Side-chain replacements in a minibinder against a PIN domain-containing protein

The target, a PIN domain-containing protein from Pseudomonadota: MNAPLFVDTGVLLSSVDDRDPVRQSRAREWLALCWNTRRGRISSQVLNELYHNAVACFPGPQTLHLVRAQVRRLRVWQPPHLDAYVVDGAWDLQDRYGLSYWNALIVASAHQQGCRHVLGDVLPHGQRYDAVRAVNPFLLAPDELESLE

The starting minibinder, 93 residues long: MKDYKPITFKELVDFAEELANEYDLDEDMDEEEVLDAVDRLIDEAAEEFVRIKNGLDPDDEEELADILYLAADYQSHMVYNEVLKIVRKKLGR

This is the structural model for those sequences.
Amino acid sequence: MNAPLFVDTGVLLSSVDDRDPVRQSRAREWLALCWNTRRGRISSQVLNELYHNAVACFPGPQTLHLVRAQVRRLRVWQPPHLDAYVVDGAWDLQDRYGLSYWNALIVASAHQQGCRHVLGDVLPHGQRYDAVRAVNPFLLAPDELESLE
Amino acid sequence: MKDYKPITFKELVDFAEELANEYDLDEDMDEEEVLDAVDRLIDEAAEEFVRIKNGLDPDDEEELADILYLAADYQSHMVYNEVLKIVRKKLGR
Repeated sequence: MNAPLFVDTGVLLSSVDDRDPVRQSRAREWLALCWNTRRGRISSQVLNELYHNAVACFPGPQTLHLVRAQVRRLRVWQPPHLDAYVVDGAWDLQDRYGLSYWNALIVASAHQQGCRHVLGDVLPHGQRYDAVRAVNPFLLAPDELESLE
Repeated sequence: MKDYKPITFKELVDFAEELANEYDLDEDMDEEEVLDAVDRLIDEAAEEFVRIKNGLDPDDEEELADILYLAADYQSHMVYNEVLKIVRKKLGR
């Protein structure tokens, strides 16, 4: 039960989105699990998407500074770069599951890092991609993860 | 896994305020300089408080990594907003 959890961009965005406090609170619960257990994983793609989307959704110099600080701090999770193995894996996932390329890269990176779950709401909740299962954090609380497994 | 003592929101903000009293804040700071000072203040407060509360040695590579990880854990939007208020109050802004 200590396998890493890959955190997709939507979770990080929701955690700082004051406009939706219910989703924000749930995202923070999942992030707290990831932080406390050291199971959280991301990739450089996730950090780039976080910055791009946060600036677009919450423009302003304070937001810009906050998001850059968050990106810098998330470096303690040691996000890998997207390498040739992840790219090849993403193409294979596209062929087998019909994923968009960017979603295929997320799943491929989760697989490369040994994750058994991808936390996010853009993939169908519960869908398996080889050893990796998509988990929608807004449909499942962190303490319910064991029941899904 | 080691039993590290977490830092609470109140502890972090209170310690950051204490450290801010020791900062030589320049009244001529522009907005970006203010935001940079807030970021440094939060990082410094979090790292120092985690180190002190858990008795960690920053010269030990493994314990330094733990300090940095634990300090990064509670860097939240709410903490940032509270520390920004503290810095702006000290600058009369």

The site was mostly helical. One stretch of the target presented Q62, H65, L66, A69, Q70, R72, R73 and V76, and another presented R28, W35 and N36, followed by R38 in a loop. The binder faced this mixture of basic, polar and nonpolar groups with helices 2, 3 and 4. All structures and binding effects here are computed predictions, not experimental findings. Each round altered the best design so far, the incumbent, and was judged against it.

Round 1 tried A72L, and the variant was predicted to bind less tightly than the incumbent. This helix 3 alanine had nestled against target W35, R73 and V76. Leucine may have been too large for the space, although the variant could not be placed reliably on the target.

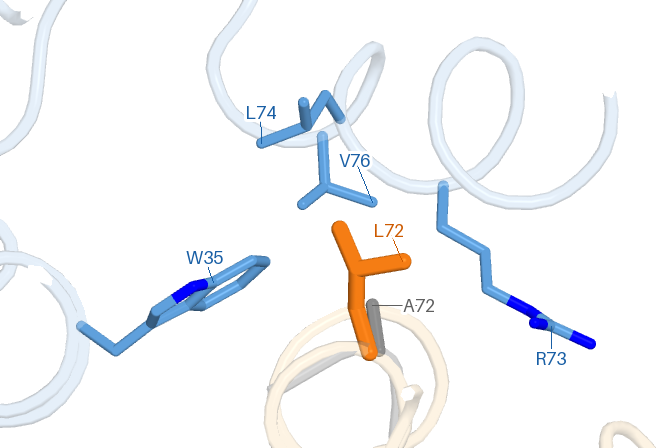
A72L overlaid on the incumbent's pose, with the old side chain gray, the new one orange and target W35, R73, L74 and V76 blue. Only one of the repeated predictions is pictured each time, with dashes for its possible hydrogen bonds; the text follows the consensus of the predictions, so the two can differ.

In round 2, D36A/D73P rendered the modelled binder less sticky. Binder D36 had hydrogen-bonded to target H65, and binder D73 had rested on target W35. Alanine cannot make that bond and proline tends to disrupt helices, so either could have contributed. No dependable structure emerged.

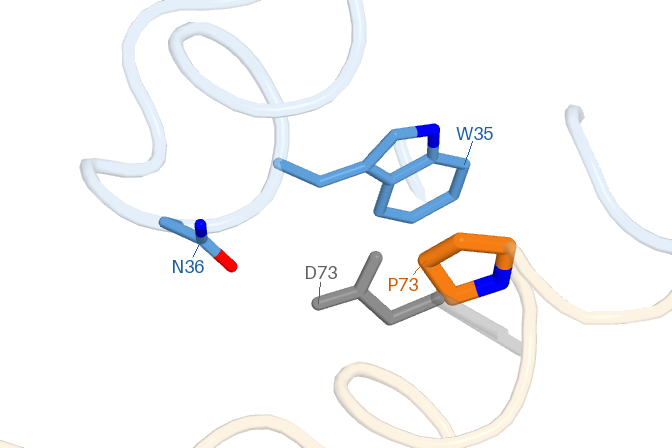
D73P beside target W35 and N36.

Round 3 brought D39Y/L84Y, and predicted target engagement fell. Binder D39 had touched target H65 and formed a salt bridge with target R72, while binder L84 lay against target Q62. The lost charge or the added bulk might account for the result, but the new contacts were uncertain.

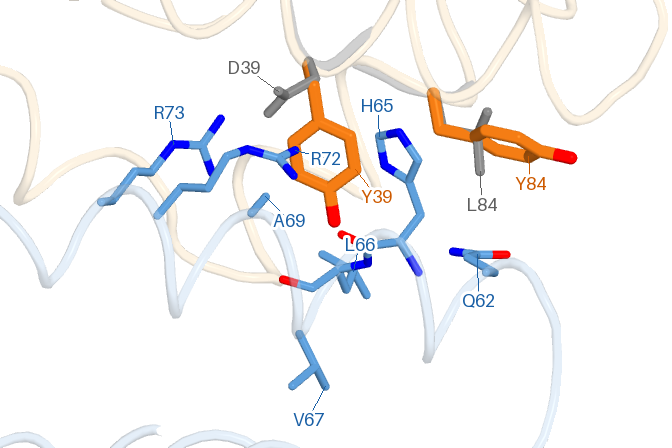
D39Y/L84Y overlaid on the incumbent's pose, near target Q62, H65 and R72.

The computed verdict on I42Q/D73Q in round 4 was reduced binding. Binder I42, in helix 2, had only grazed target R73, so glutamine there may have disturbed the binder's own packing. With no trustworthy pose, and a simultaneous change beside target W35, the cause stayed open.

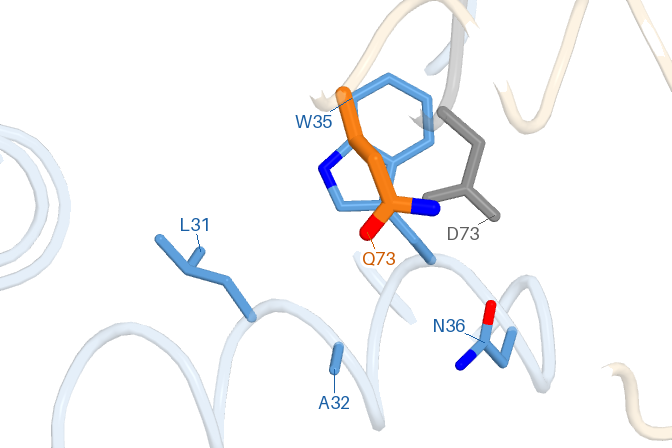
D73Q with target L31, A32, W35 and N36.

The D73L/Q75D variant of round 5 was expected to bind less tightly than the incumbent. Binder Q75, in the loop between helices 3 and 4, had leaned on target R73. An aspartate near that arginine and a leucine near target W35 both looked chemically reasonable, yet no clear binding arrangement resulted, and the old contacts did not explain why.

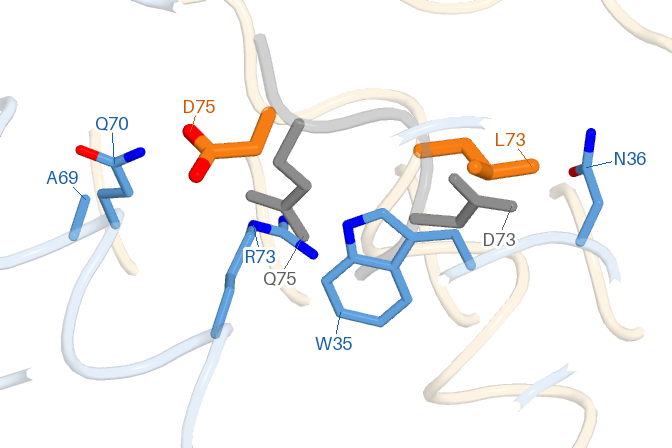
D73L/Q75D among target W35, N36, Q70 and R73.

In round 6, D73E/N81F left the binder less sticky in the prediction. Binder N81, in helix 4, had made a hydrogen bond to target Q62, which a phenylalanine side chain cannot supply. Glutamate meanwhile lengthened the acidic side chain beside target W35. The complex was poorly defined, and the effects could not be separated.

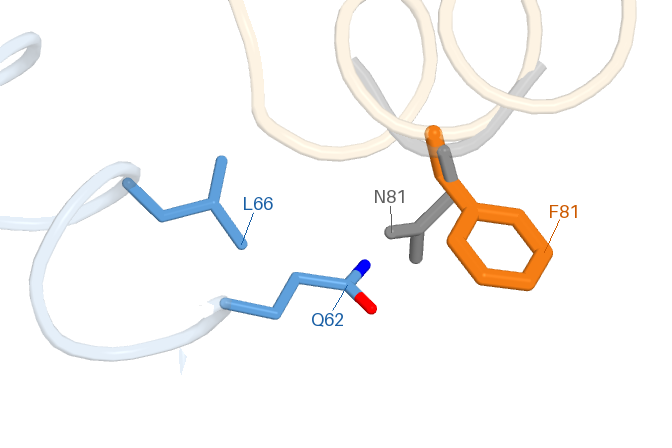
N81F overlaid on the incumbent's pose, with target Q62 and L66.

Round 7 tested Y69R/N81K, whose predicted effect was weaker engagement. Binder Y69, in helix 3, had hydrogen-bonded to the backbone of target W35 and lain against target W35, R38 and V76. Arginine would remove the ring and bring positive charge near target R38, while lysine might upset the bond to target Q62. No reliable pose was available to check either idea.

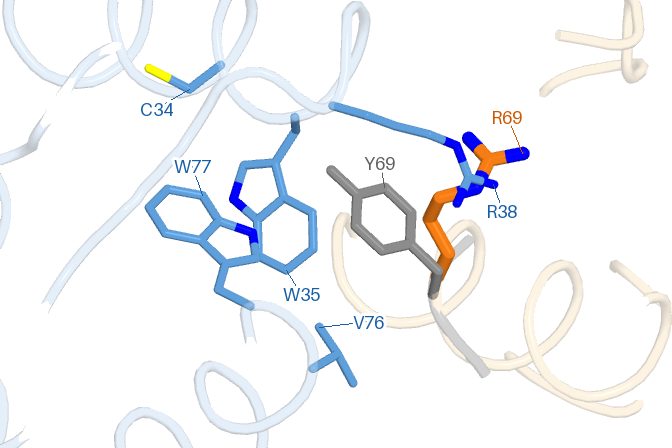
Y69R overlaid on the incumbent's pose, with target W35, R38 and V76.

For M78D/Y80W in round 8, the computed verdict was greatly improved binding. Both positions lay in helix 4. Binder M78 had only brushed target R28, whereas aspartate formed a salt bridge with it. Tryptophan kept the tyrosine's contacts with target Q62, H65 and L66, probably covering them more fully with its larger ring system. The gain belonged to the pair, and it came despite the loss of polar links from binder D36, D43 and H77 to target H65, R73 and D18, respectively. This variant replaced the starting design as the incumbent.

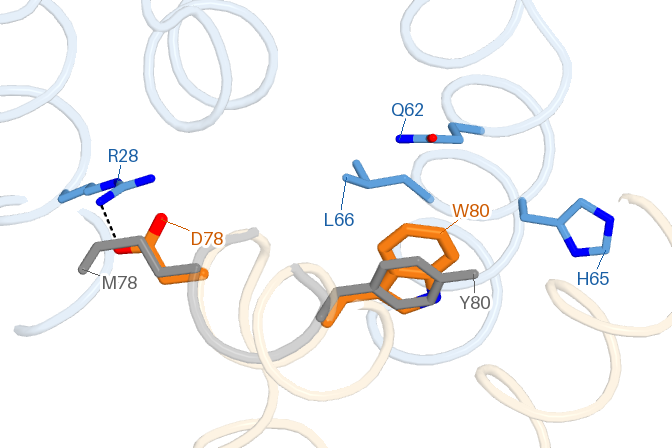
M78D/Y80W with target R28, Q62, H65 and L66.

Round 9 made D73K alone, and this variant was predicted to bind more tightly than the incumbent. Like the aspartate, the lysine rested on target W35, but it also reached target N36 and hydrogen-bonded to it. Lysine plausibly suited this spot because its hydrocarbon stem can lie along a ring while its amino tip finds a polar partner. D73K was carried forward.

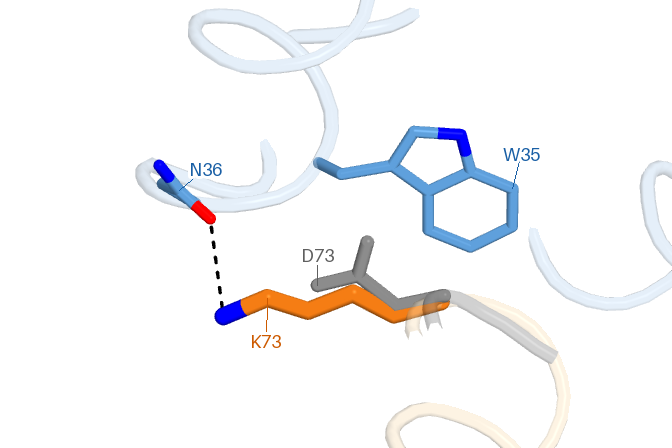
D73K beside target W35 and N36.

In round 10, Y4W/K73L made the modelled binder far less sticky. Leucine still touched target W35 but gave up both the packing and the hydrogen bond with target N36. Binder position 4, in a loop, went from no consistent contact to a glancing one with target R38. The loss at target N36 fitted the previous round, though the tryptophan may also have cost something.

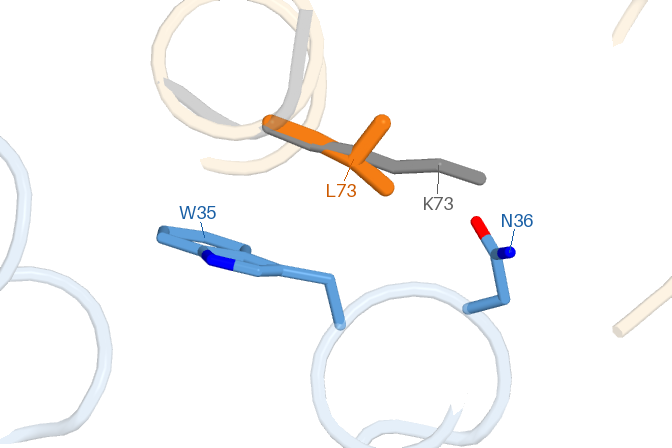
K73L beside target W35 and N36.

Round 11 introduced I42Y/H77V, and predicted engagement improved. Binder I42 had made no lasting contact in the incumbent, but tyrosine reached target A69 and hydrogen-bonded to target Q70. Valine preserved the histidine's packing against target V16 and L66, a suitably nonpolar setting, and also met target Q70. Hydrogen bonds appeared elsewhere too, from the binder's K73 backbone to target R73, its Q75 backbone to target Q70, and its R88 to target Q62. The surfaces may have settled closer together, though neither replacement was tested alone. Both were kept.

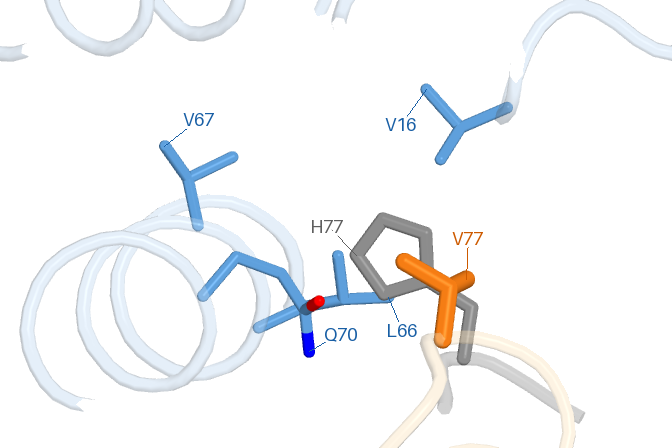
H77V among target V16, L66, V67 and Q70.

The computed verdict on A72P in round 12 was sharply reduced binding. Proline retained the alanine's contacts with target W35, R73 and V76, including the backbone hydrogen bond to target R73, and binder K73 even gained packing against target N36. The contacts therefore did not explain the drop. Strain in helix 3 was a possibility, since proline lacks the amide hydrogen that helices use for internal bonding.

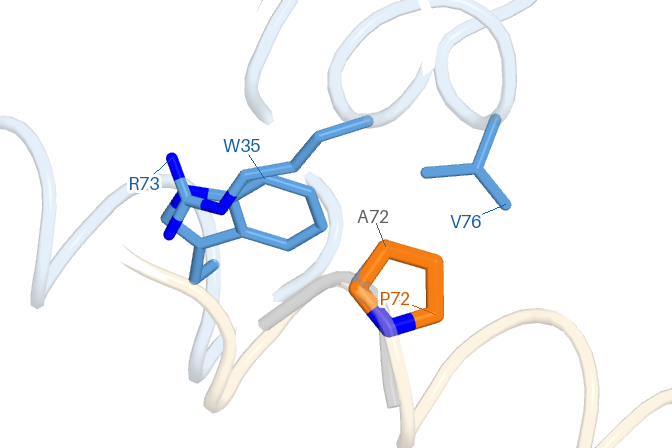
A72P with target W35, R73 and V76.

The Q75V variant of round 13 was expected to bind less tightly than the incumbent. Valine still lay against target R73, but this loop position lost its backbone hydrogen bonds to target Q70 and R73, and binder R88 lost its bond to target Q62. Valine branches close to the main chain and may have altered the loop's shape, which is one way a side chain can affect bonds it does not itself make.

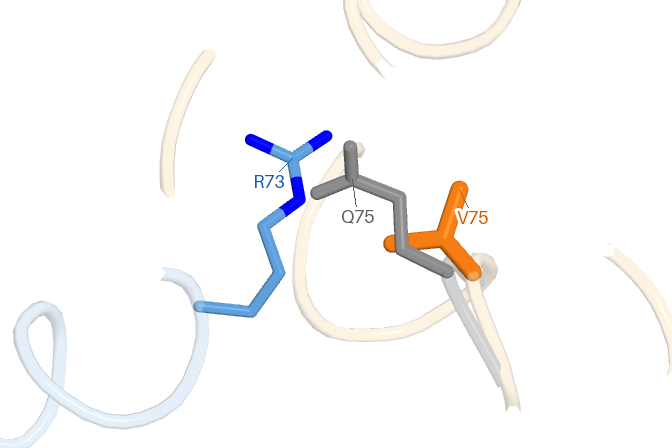
Q75V beside target R73.

In round 14, L35T/D66W rendered the binder much less sticky in the prediction. Binder L35, in helix 2, had covered target P61, Q62 and H65, and binder D66, in helix 3, had formed a salt bridge with target R38. Threonine offered less nonpolar surface and tryptophan no charge, so both may have hurt. The variant had no convincing placement.

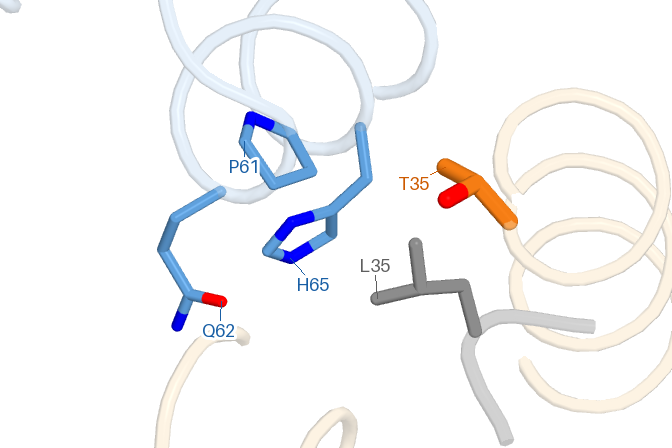
L35T with target P61, Q62 and H65.

Round 15 tried L35Q/W80F, and modelled engagement dropped steeply. Glutamine touched and hydrogen-bonded to target H65 but lost the leucine's contacts with target P61 and Q62. Phenylalanine kept target H65 and L66 but no longer reached target Q62. The binder shifted, and its E32 and D39 lost their hydrogen bonds to target H65. A new polar bond apparently could not make up for thinner packing over this patch.

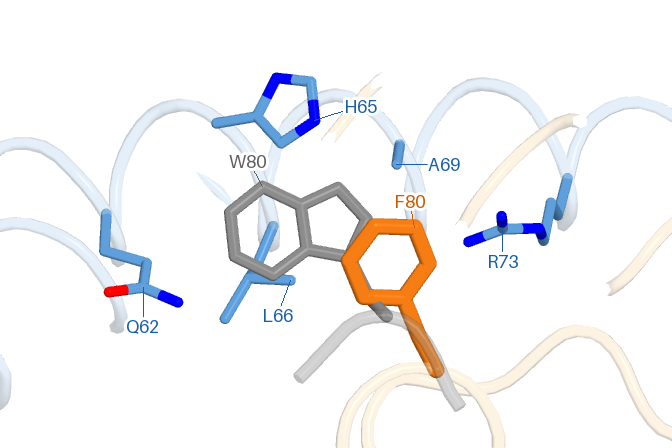
W80F with target Q62, H65, L66, A69 and R73.

For D36P/Y69F in round 16, the predicted verdict was much weaker binding. Binder D36 had only skimmed target H65, but proline could have distorted helix 2. Phenylalanine kept the tyrosine's ring while removing the hydroxyl needed to bond to the backbone of target W35. The resulting complex was too uncertain to distinguish these explanations.

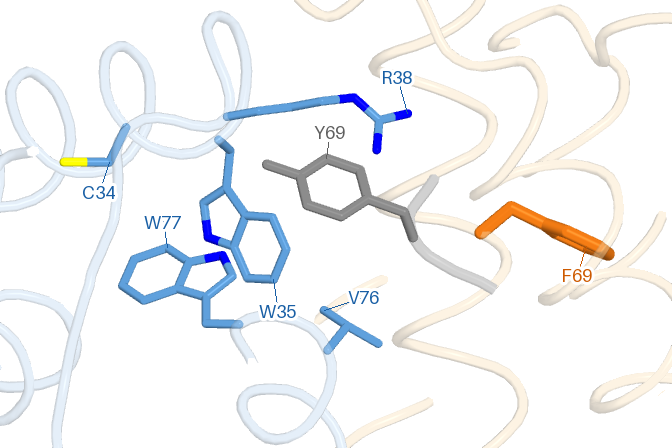
Y69F overlaid on the incumbent's pose, with target W35, R38 and V76.

The K2R/L84A variant of round 17 was predicted to bind far less tightly than the incumbent. Binder K2, in a loop, had no regular partner on the target, and arginine preserved its charge. Binder L84 had lain against target Q62, so trimming it to alanine seemed the likelier cause, although it was not tested alone and no firm pose emerged.

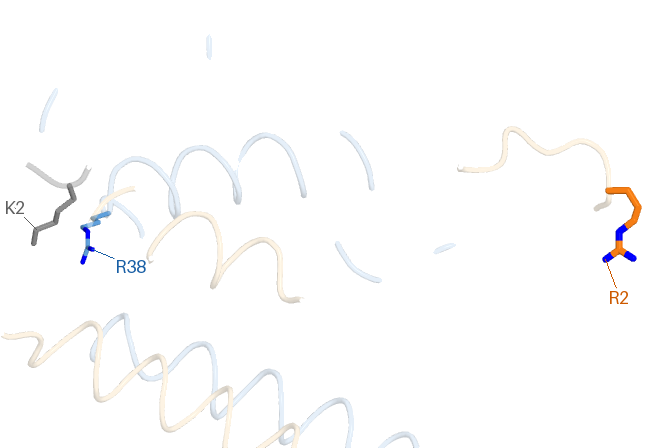
K2R overlaid on the incumbent's pose, near target R38.

In round 18, L35V/D36E left the modelled binder far less sticky. Both replacements were conservative, but valine is shorter than leucine and less comfortable in a helix, and may not have spanned target P61, Q62 and H65. Glutamate extended a side chain that had scarcely met target H65. The new contacts could not be established.

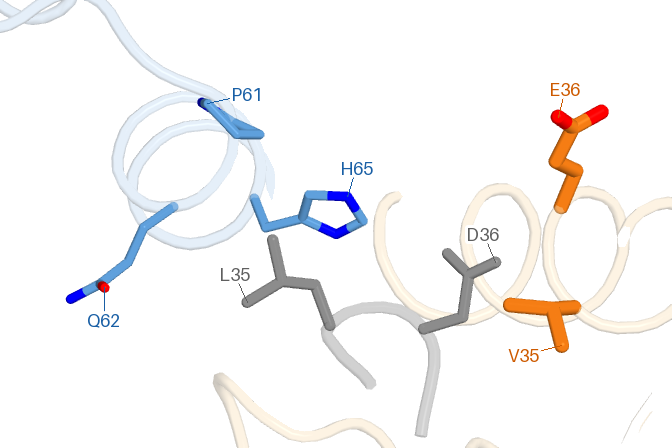
L35V/D36E overlaid on the incumbent's pose, with target P61, Q62 and H65.

The best design overall was that of round 11, which carried I42Y/D73K/H77V/M78D/Y80W. It had a confidently modelled interface and ranked far above the start in predicted binding.

Its sequence: MKDYKPITFKELVDFAEELANEYDLDEDMDEEEVLDAVDRLYDEAAEEFVRIKNGLDPDDEEELADILYLAAKYQSVDVWNEVLKIVRKKLGR

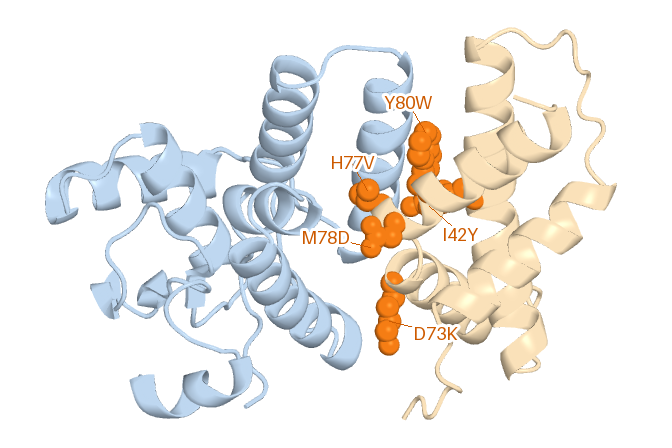
The whole final complex, with the target pale blue, the binder pale orange and the side chains that differ from the start as orange spheres.

Against this target, the predictions favored broad packing supported by well-placed polar groups. Over target P61, Q62, H65 and L66, they preferred substantial nonpolar side chains, namely binder L35, W80 and L84, with binder E32, D39 and R88 supplying hydrogen bonds. Nearby, the favored combination was a compact V77 on the binder against target V16 and L66, and a long, hydrogen-bonding Y42 reaching target Q70.

Around target W35, the predictions favored a tyrosine at binder position 69, a small alanine at 72, and a lysine at 73 able to reach target N36. Glutamine at binder position 75 went with a loop backbone bonded to target Q70 and R73, and the acidic binder residues D66 and D78 complemented target R38 and R28.

The clearest things to avoid, each tested alone, were leucine or proline at binder position 72 and valine at 75. Paired replacements also argued, less specifically, against other helical prolines, smaller or more polar residues at binder position 35, smaller ones at 80 and 84, and the removal of the binder's Y69 hydroxyl or its charges at D39 and D66.